# Shaping a nanobody interface against a DUF4160 protein

The starting design was a 119-residue nanobody that could not be placed reliably on its target, a bacterial DUF4160 domain-containing protein. All structures and binding outcomes here were predicted from modeled complexes, not measured.

Target sequence: MPTIMRFSTSRLTIYPNEHGLPHFHLEFIDGDRCSVAIETLEILVGEVNPPKKMAEAIKWAVENQALLFAKWEEITR

Starting design: QVQLQESGGGLVQAGGSLRLSCAASGFIDDLLSMGWYRQAPGKEREFVAAIFSTGVTRYADSVKGRFTISRDNAKNTVYLQMNSLKPEDTAVYYCAALIIPGDAYERYWGQGTQVTVSS

This is the structural model for those sequences.
Amino acid sequence: MPTIMRFSTSRLTIYPNEHGLPHFHLEFIDGDRCSVAIETLEILVGEVNPPKKMAEAIKWAVENQALLFAKWEEITR
Amino acid sequence: QVQLQESGGGLVQAGGSLRLSCAASGFIDDLLSMGWYRQAPGKEREFVAAIFSTGVTRYADSVKGRFTISRDNAKNTVYLQMNSLKPEDTAVYYCAALIIPGDAYERYWGQGTQVTVSS
Repeated sequence: MPTIMRFSTSRLTIYPNEHGLPHFHLEFIDGDRCSVAIETLEILVGEVNPPKKMAEAIKWAVENQALLFAKWEEITR
Repeated sequence: QVQLQESGGGLVQAGGSLRLSCAASGFIDDLLSMGWYRQAPGKEREFVAAIFSTGVTRYADSVKGRFTISRDNAKNTVYLQMNSLKPEDTAVYYCAALIIPGDAYERYWGQGTQVTVSS
């Protein structure tokens, strides 16, 4: 699985064979999951409760948007 | 507890310009991004532009070169300068803010402001 980054309670993954808006998935140790648009950092699908669990991953994502776009292009060609 | 107030919408002829403003108020620790989305009748809300705490700006392809987002950090206010407007830009424009970290990954929305571009 192309895990891009691991966080204290979640992991950030970009899957192959995806299309549409560039996005990544967040998967939490408690089973919550969502997809997030790289360009906007908006949740596209899924719910995460409480929302504060997303903070570590999204803070990292905003600092690394260029890397995430590059990984999206590489992984989903 | 964040409130977003849009202003600047209205009726304009094709080829014209409008400037939207969005002021954020309340407790805005760690404002990550502010931006604009729009929704035309019968369509899904779509991304228009965003400015992030890093200074990075992003634009939908349909508005690149015509719209410019900017931010007054001292006032937590963003502006959307919309030039060369087309009838296809007609929509309700919503301000959005993302606030992280702290107690929430929270996305806040304004009430929207109507932009109507006549041919």

Numbering is sequential along each chain and follows no antibody scheme.

## The three binding loops

The first mutant changed binder Phe52 to Leu in CDR2. As everywhere in the starting design, the old residue had no assignable contacts. This variant was thought to leave the binder less able to bind the target, possibly because it removed a broad aromatic surface.

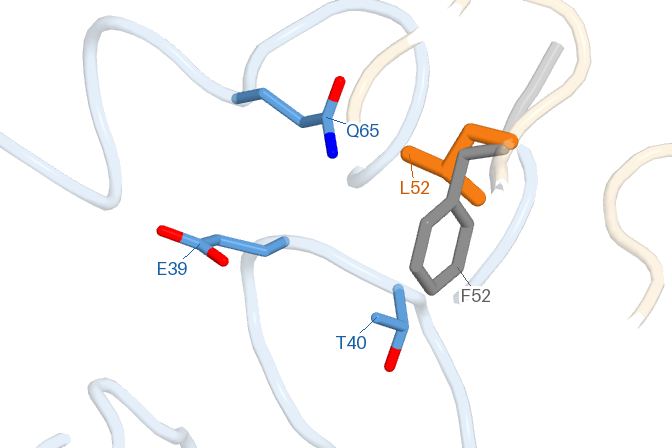
Phe52 to Leu, overlaid near target Glu39, Thr40 and Gln65, with the old side chain gray, the new one orange and target residues blue. Throughout, dashed lines are the polar contacts of just the one model drawn; the description keeps to bonds found in a majority of the models.

Thr54 to Tyr in CDR2 was paired with Arg107 to His in CDR3. Affinity was estimated to be lower than that of the current lead, still the starting design. Placement remained uncertain, and neither change could be blamed individually.

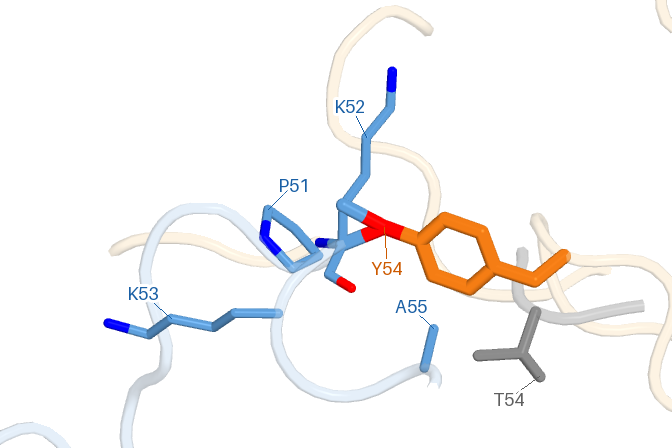
Thr54 to Tyr, overlaid near target Pro51, Lys52, Lys53 and Ala55.

Introduced alone, Thr54 to Arg produced a predicted loss in binding. Both changes at this position had added bulk, suggesting limited room, although no dependable structure supported that reading.

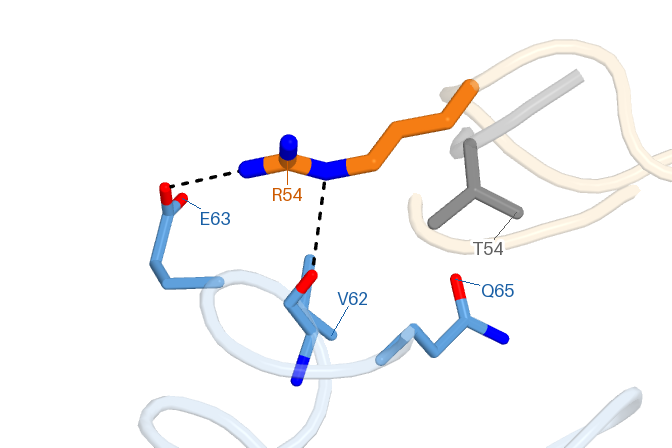
Thr54 to Arg, overlaid near target Val62, Glu63 and Gln65.

Had the binder taken on Leu32 to Val in CDR1 and Leu98 to Thr in CDR3, the expected result would have been a loss of binding. Both reduced hydrophobic surface, but the complex was too uncertain to show a cause.

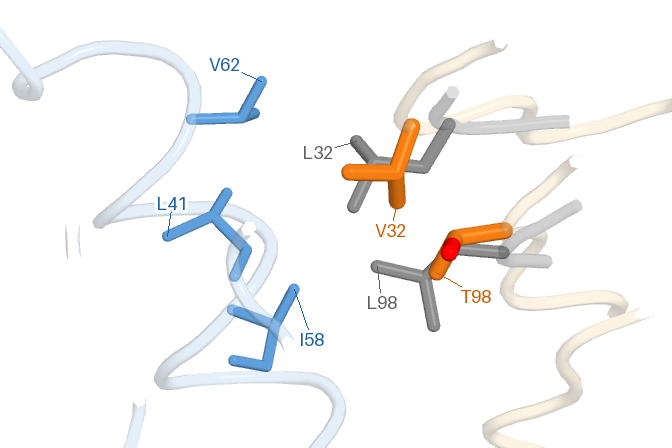
Leu32 to Val and Leu98 to Thr, with target Leu41, Ile58 and Val62.

The form combining Leu32 to Lys with Tyr105 to Asn in CDR3 was predicted to perform worse than the current lead. It too lacked a settled orientation, so contacts offered no explanation.

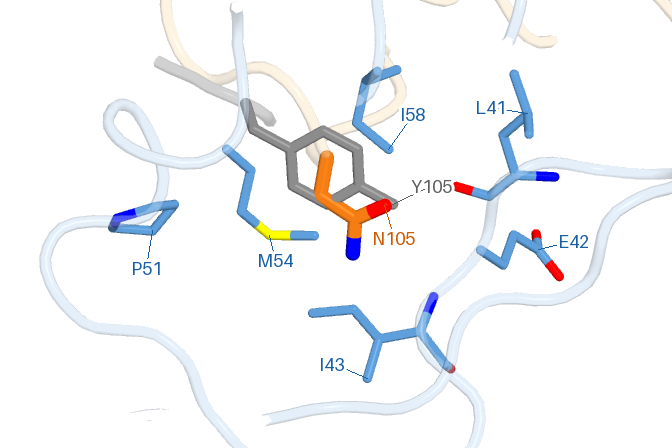
Tyr105 to Asn, with target residues including Leu41, Ile43, Met54 and Ile58.

Asp30 to Glu lengthened an acidic CDR1 side chain by one methylene group. This mutant was predicted to be far better able to bind the target and became the current lead. The nanobody now had a defined position against the target's loop around Leu41 and the helical surface around Ile58 and Val62. Glu30 itself made no persistent contact, so its effect may have been indirect, perhaps through the conformation of CDR1.

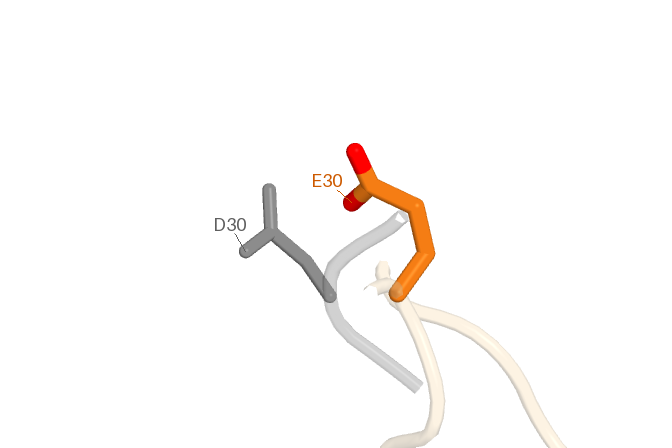
Asp30 to Glu, with no target residue near enough to be drawn.

## The surface around target Leu41 and Ile58

The next mutant combined Phe52 to Ser with Gly102 to Asp. Binder Phe52 had rested against target Thr40, Leu41, Val62 and Gln65, while Gly102 shared a backbone hydrogen bond with target Lys52. Affinity was estimated to be far lower than that of the current lead.

Asp102 kept the backbone bond, and binder Ser52 and Thr54 formed hydrogen bonds to target Glu63. However, the ring's packing disappeared, and binder Leu32 left target Leu41 and Ile58. The new polar contacts probably could not replace buried hydrophobic surface, although a cost from Asp102 could not be excluded.

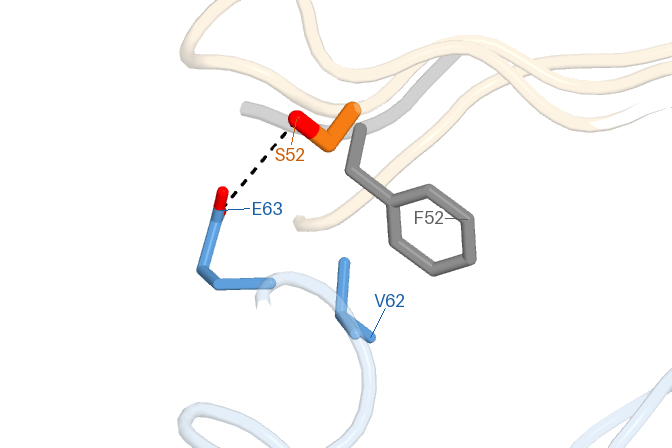
Phe52 to Ser, overlaid near target Val62 and Glu63.

Arg107 to Tyr replaced a residue that lay against target Glu42, formed a salt bridge with it and hydrogen-bonded to the backbone of target Thr40. Introduced into the current lead, it produced a large predicted loss in binding. Tyr107 retained the hydrogen bond but lost Glu42, and binder Leu32 and Pro101 gave up some packing. A new salt bridge from binder Glu30 to target Lys59 apparently did not compensate.

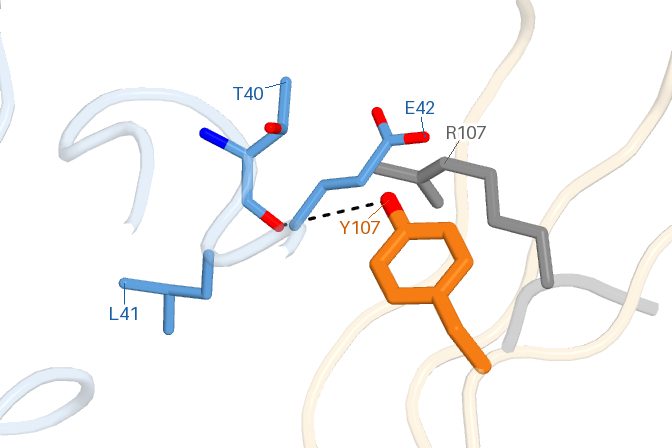
Arg107 to Tyr, with target Thr40, Leu41 and Glu42.

Tyr105 to Leu removed a ring that contacted target Ile43, Met54 and Ile58, from a residue also hydrogen-bonded to the backbone of target Leu41. Had the binder adopted it, the expected result would have been a large loss of binding. Leu105 touched target Met54, Ala55 and Ile58, but lost Ile43 and the hydrogen bond, while binder Leu32 again slipped off its site. Hydrophobicity alone seemed insufficient without tyrosine's reach and hydroxyl group.

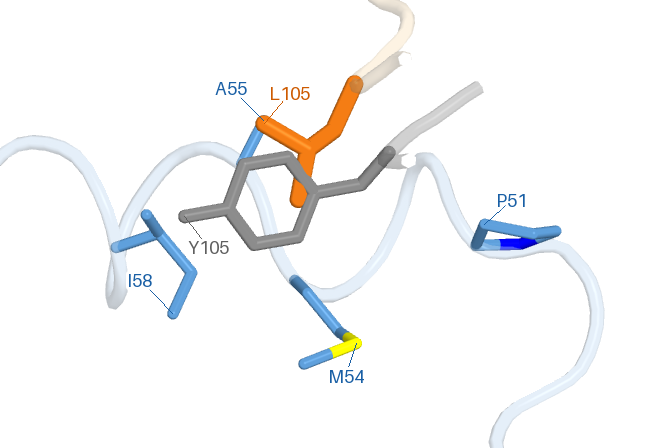
Tyr105 to Leu, overlaid near target Pro51, Met54, Ala55 and Ile58.

Tyr105 to Leu was then combined with Val56 to Tyr in CDR2, where valine had only grazed target Gln65. This form was predicted to perform far worse than the current lead. Tyr56 lay against target Gln65 and Phe69, but Leu105 reached only Met54 and Ile58. Extra packing in CDR2 apparently could not offset what CDR3 had lost.

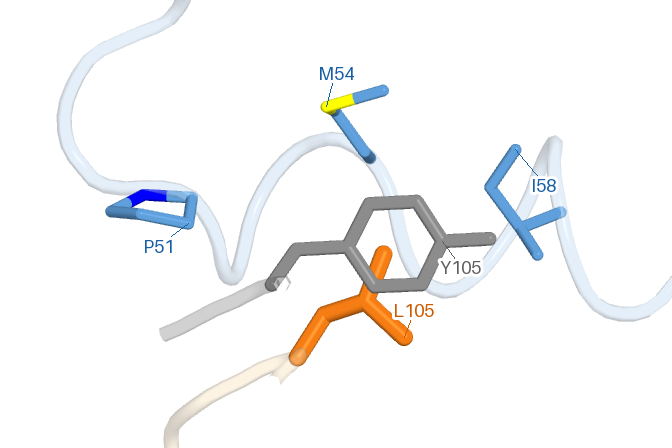
Tyr105 to Leu in the double mutant, overlaid near target Pro51, Met54 and Ile58.

## Along the target's helical face

Pro101 to Thr altered a CDR3 residue nestled among target Met54, Ala55 and Ile58. The variant was thought to leave the binder far less able to bind. Thr101 found no stable partner, and the backbone bond between binder Gly102 and target Lys52 vanished. Proline probably supplied both a nonpolar surface and a backbone restraint that positioned its neighbor.

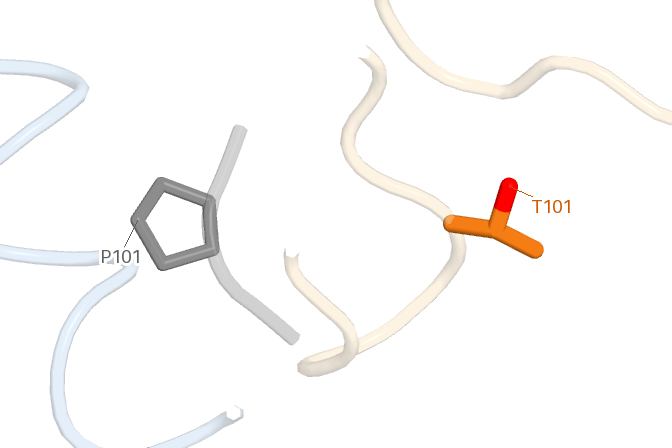
Pro101 to Thr in overlay, with no target residue close enough to be shown.

Ile100 to Trp and Asp103 to Ile followed together. Binder Ile100 had leaned on target Lys59, whereas Asp103 only brushed target Pro51. Estimated affinity fell far below that of the current lead, and the nanobody could no longer be placed reliably. Tryptophan may have crowded the helix, or isoleucine may have disturbed the loop, but the effects could not be separated.

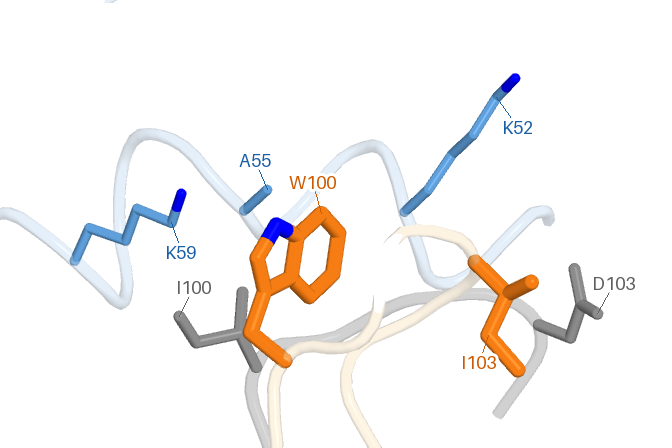
Ile100 to Trp and Asp103 to Ile, with target Lys52, Ala55 and Lys59.

Leu32 to Arg and Phe52 to Glu charged two residues that shared target Leu41 and Val62, with Leu32 also contacting Ile58. In the current lead, the pair produced a large computed loss in binding. No trustworthy binding mode remained, plausibly because charges were costly to bury against these aliphatic side chains.

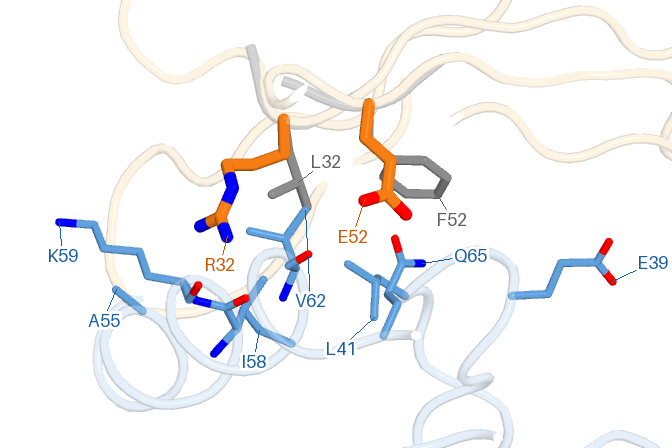
Leu32 to Arg and Phe52 to Glu, laid onto the earlier pose near target residues including Leu41, Ile58, Val62 and Gln65.

## Around the target's glutamates

Thr54 to Ser and Val56 to Thr both fell in CDR2, where Thr54 had contacted target Val62 and Glu63, and Val56 had scarcely reached target Gln65. With both in place, the expected result was an improvement in binding, and this mutant became the current lead. Ser54 preserved the packing and added a hydrogen bond to the backbone of target Val62, while Thr56 remained marginal. Removing a methyl group at position 54 may have let the hydroxyl approach that backbone.

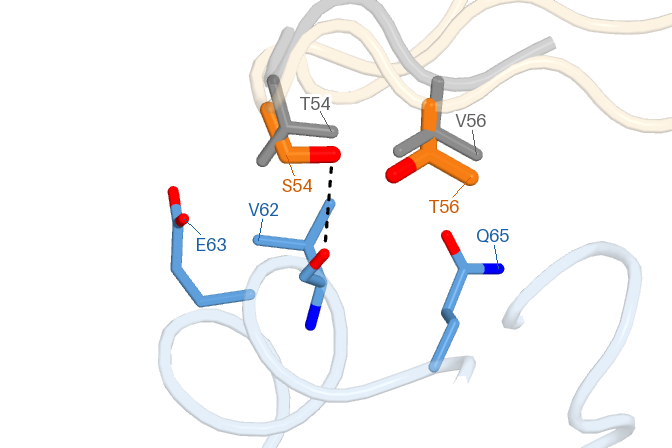
Thr54 to Ser and Val56 to Thr, with target Val62, Glu63 and Gln65.

Ser54 to Thr reverted this hydrogen-bonding residue while retaining Thr56. The resulting form was predicted to perform worse than the current lead. Packing against target Val62 and Glu63 survived, but the hydrogen bond did not. This isolated a benefit of serine, probably arising from that bond, and Ser54 was kept.

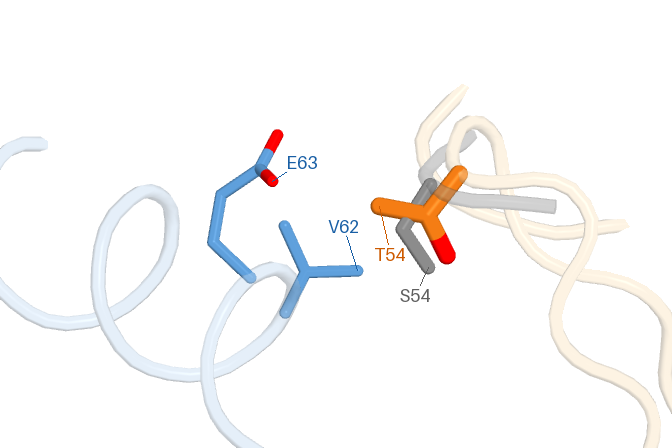
Ser54 to Thr, with target Val62 and Glu63.

Arg58 to Asn in CDR2 was paired with Arg107 to Tyr. Binder Arg58 had contacted target Glu39 and Phe69, and Arg107 lay against target Glu42, each forming a salt bridge with its glutamate. The variant was thought to leave the binder better able to bind, and both changes were kept.

Asn58 stayed against target Glu39 and hydrogen-bonded to its backbone. Tyr107 packed against target Glu42, which it had failed to do when introduced alone into an earlier lead. Its effect therefore seemed to depend on context, and neither change could be credited separately.

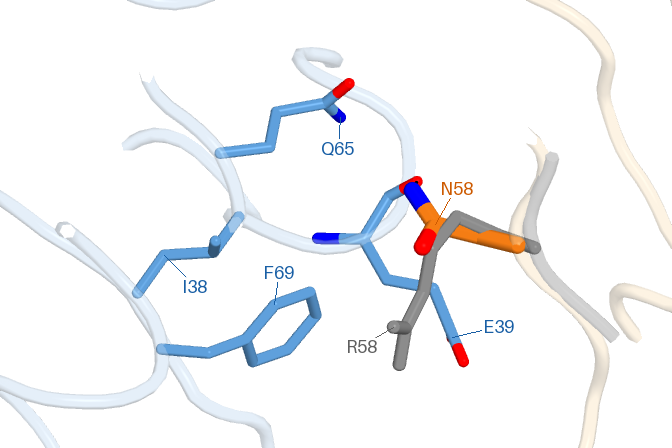
Arg58 to Asn, with target Ile38, Glu39, Gln65 and Phe69.

## The interface as a whole

The best design carried Asp30 to Glu, Thr54 to Ser, Val56 to Thr, Arg58 to Asn and Arg107 to Tyr. It was predicted to bind far better than the starting design, through a confidently modeled interface.

Final design: QVQLQESGGGLVQAGGSLRLSCAASGFIDELLSMGWYRQAPGKEREFVAAIFSSGTTNYADSVKGRFTISRDNAKNTVYLQMNSLKPEDTAVYYCAALIIPGDAYEYYWGQGTQVTVSS

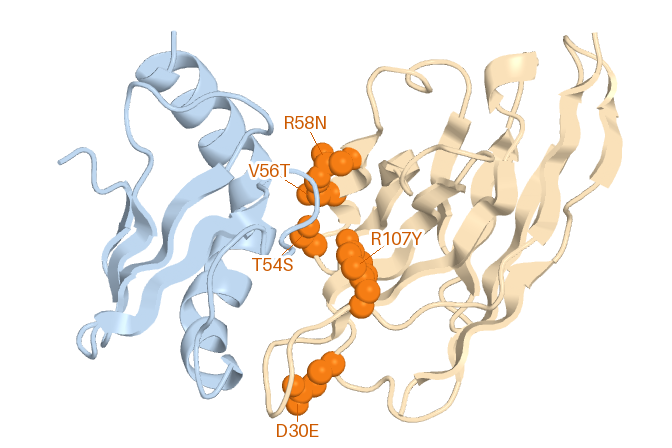
The final complex, with the target pale blue, the binder pale orange and side chains differing from the start as orange spheres.

The predictions favored a hydrophobic center, with binder Leu32 and Phe52 covering target Leu41 and Val62, and binder Pro101 and Tyr105 covering target Met54 and Ile58. Single changes supported an aromatic ring at binder position 52, proline at 101 and tyrosine at 105. Glutamate was strongly preferred to aspartate at 30, for reasons the contacts did not reveal.

Around this center, the favored design hydrogen-bonded to the target's backbone through Ser54, Asn58, Gly102 and Tyr105, with small, polar serine preferred at 54. Binder Ile100 met target Lys59, framework Phe47 covered target Glu39 and Thr40, and framework Tyr37 joined Tyr107 at target Glu42.

The predictions argued against charging or shrinking the central hydrophobic residues, enlarging position 54, or replacing Arg107 without preserving contact with target Glu42. Added salt bridges and peripheral packing did not rescue mutants whose central contacts had been disrupted.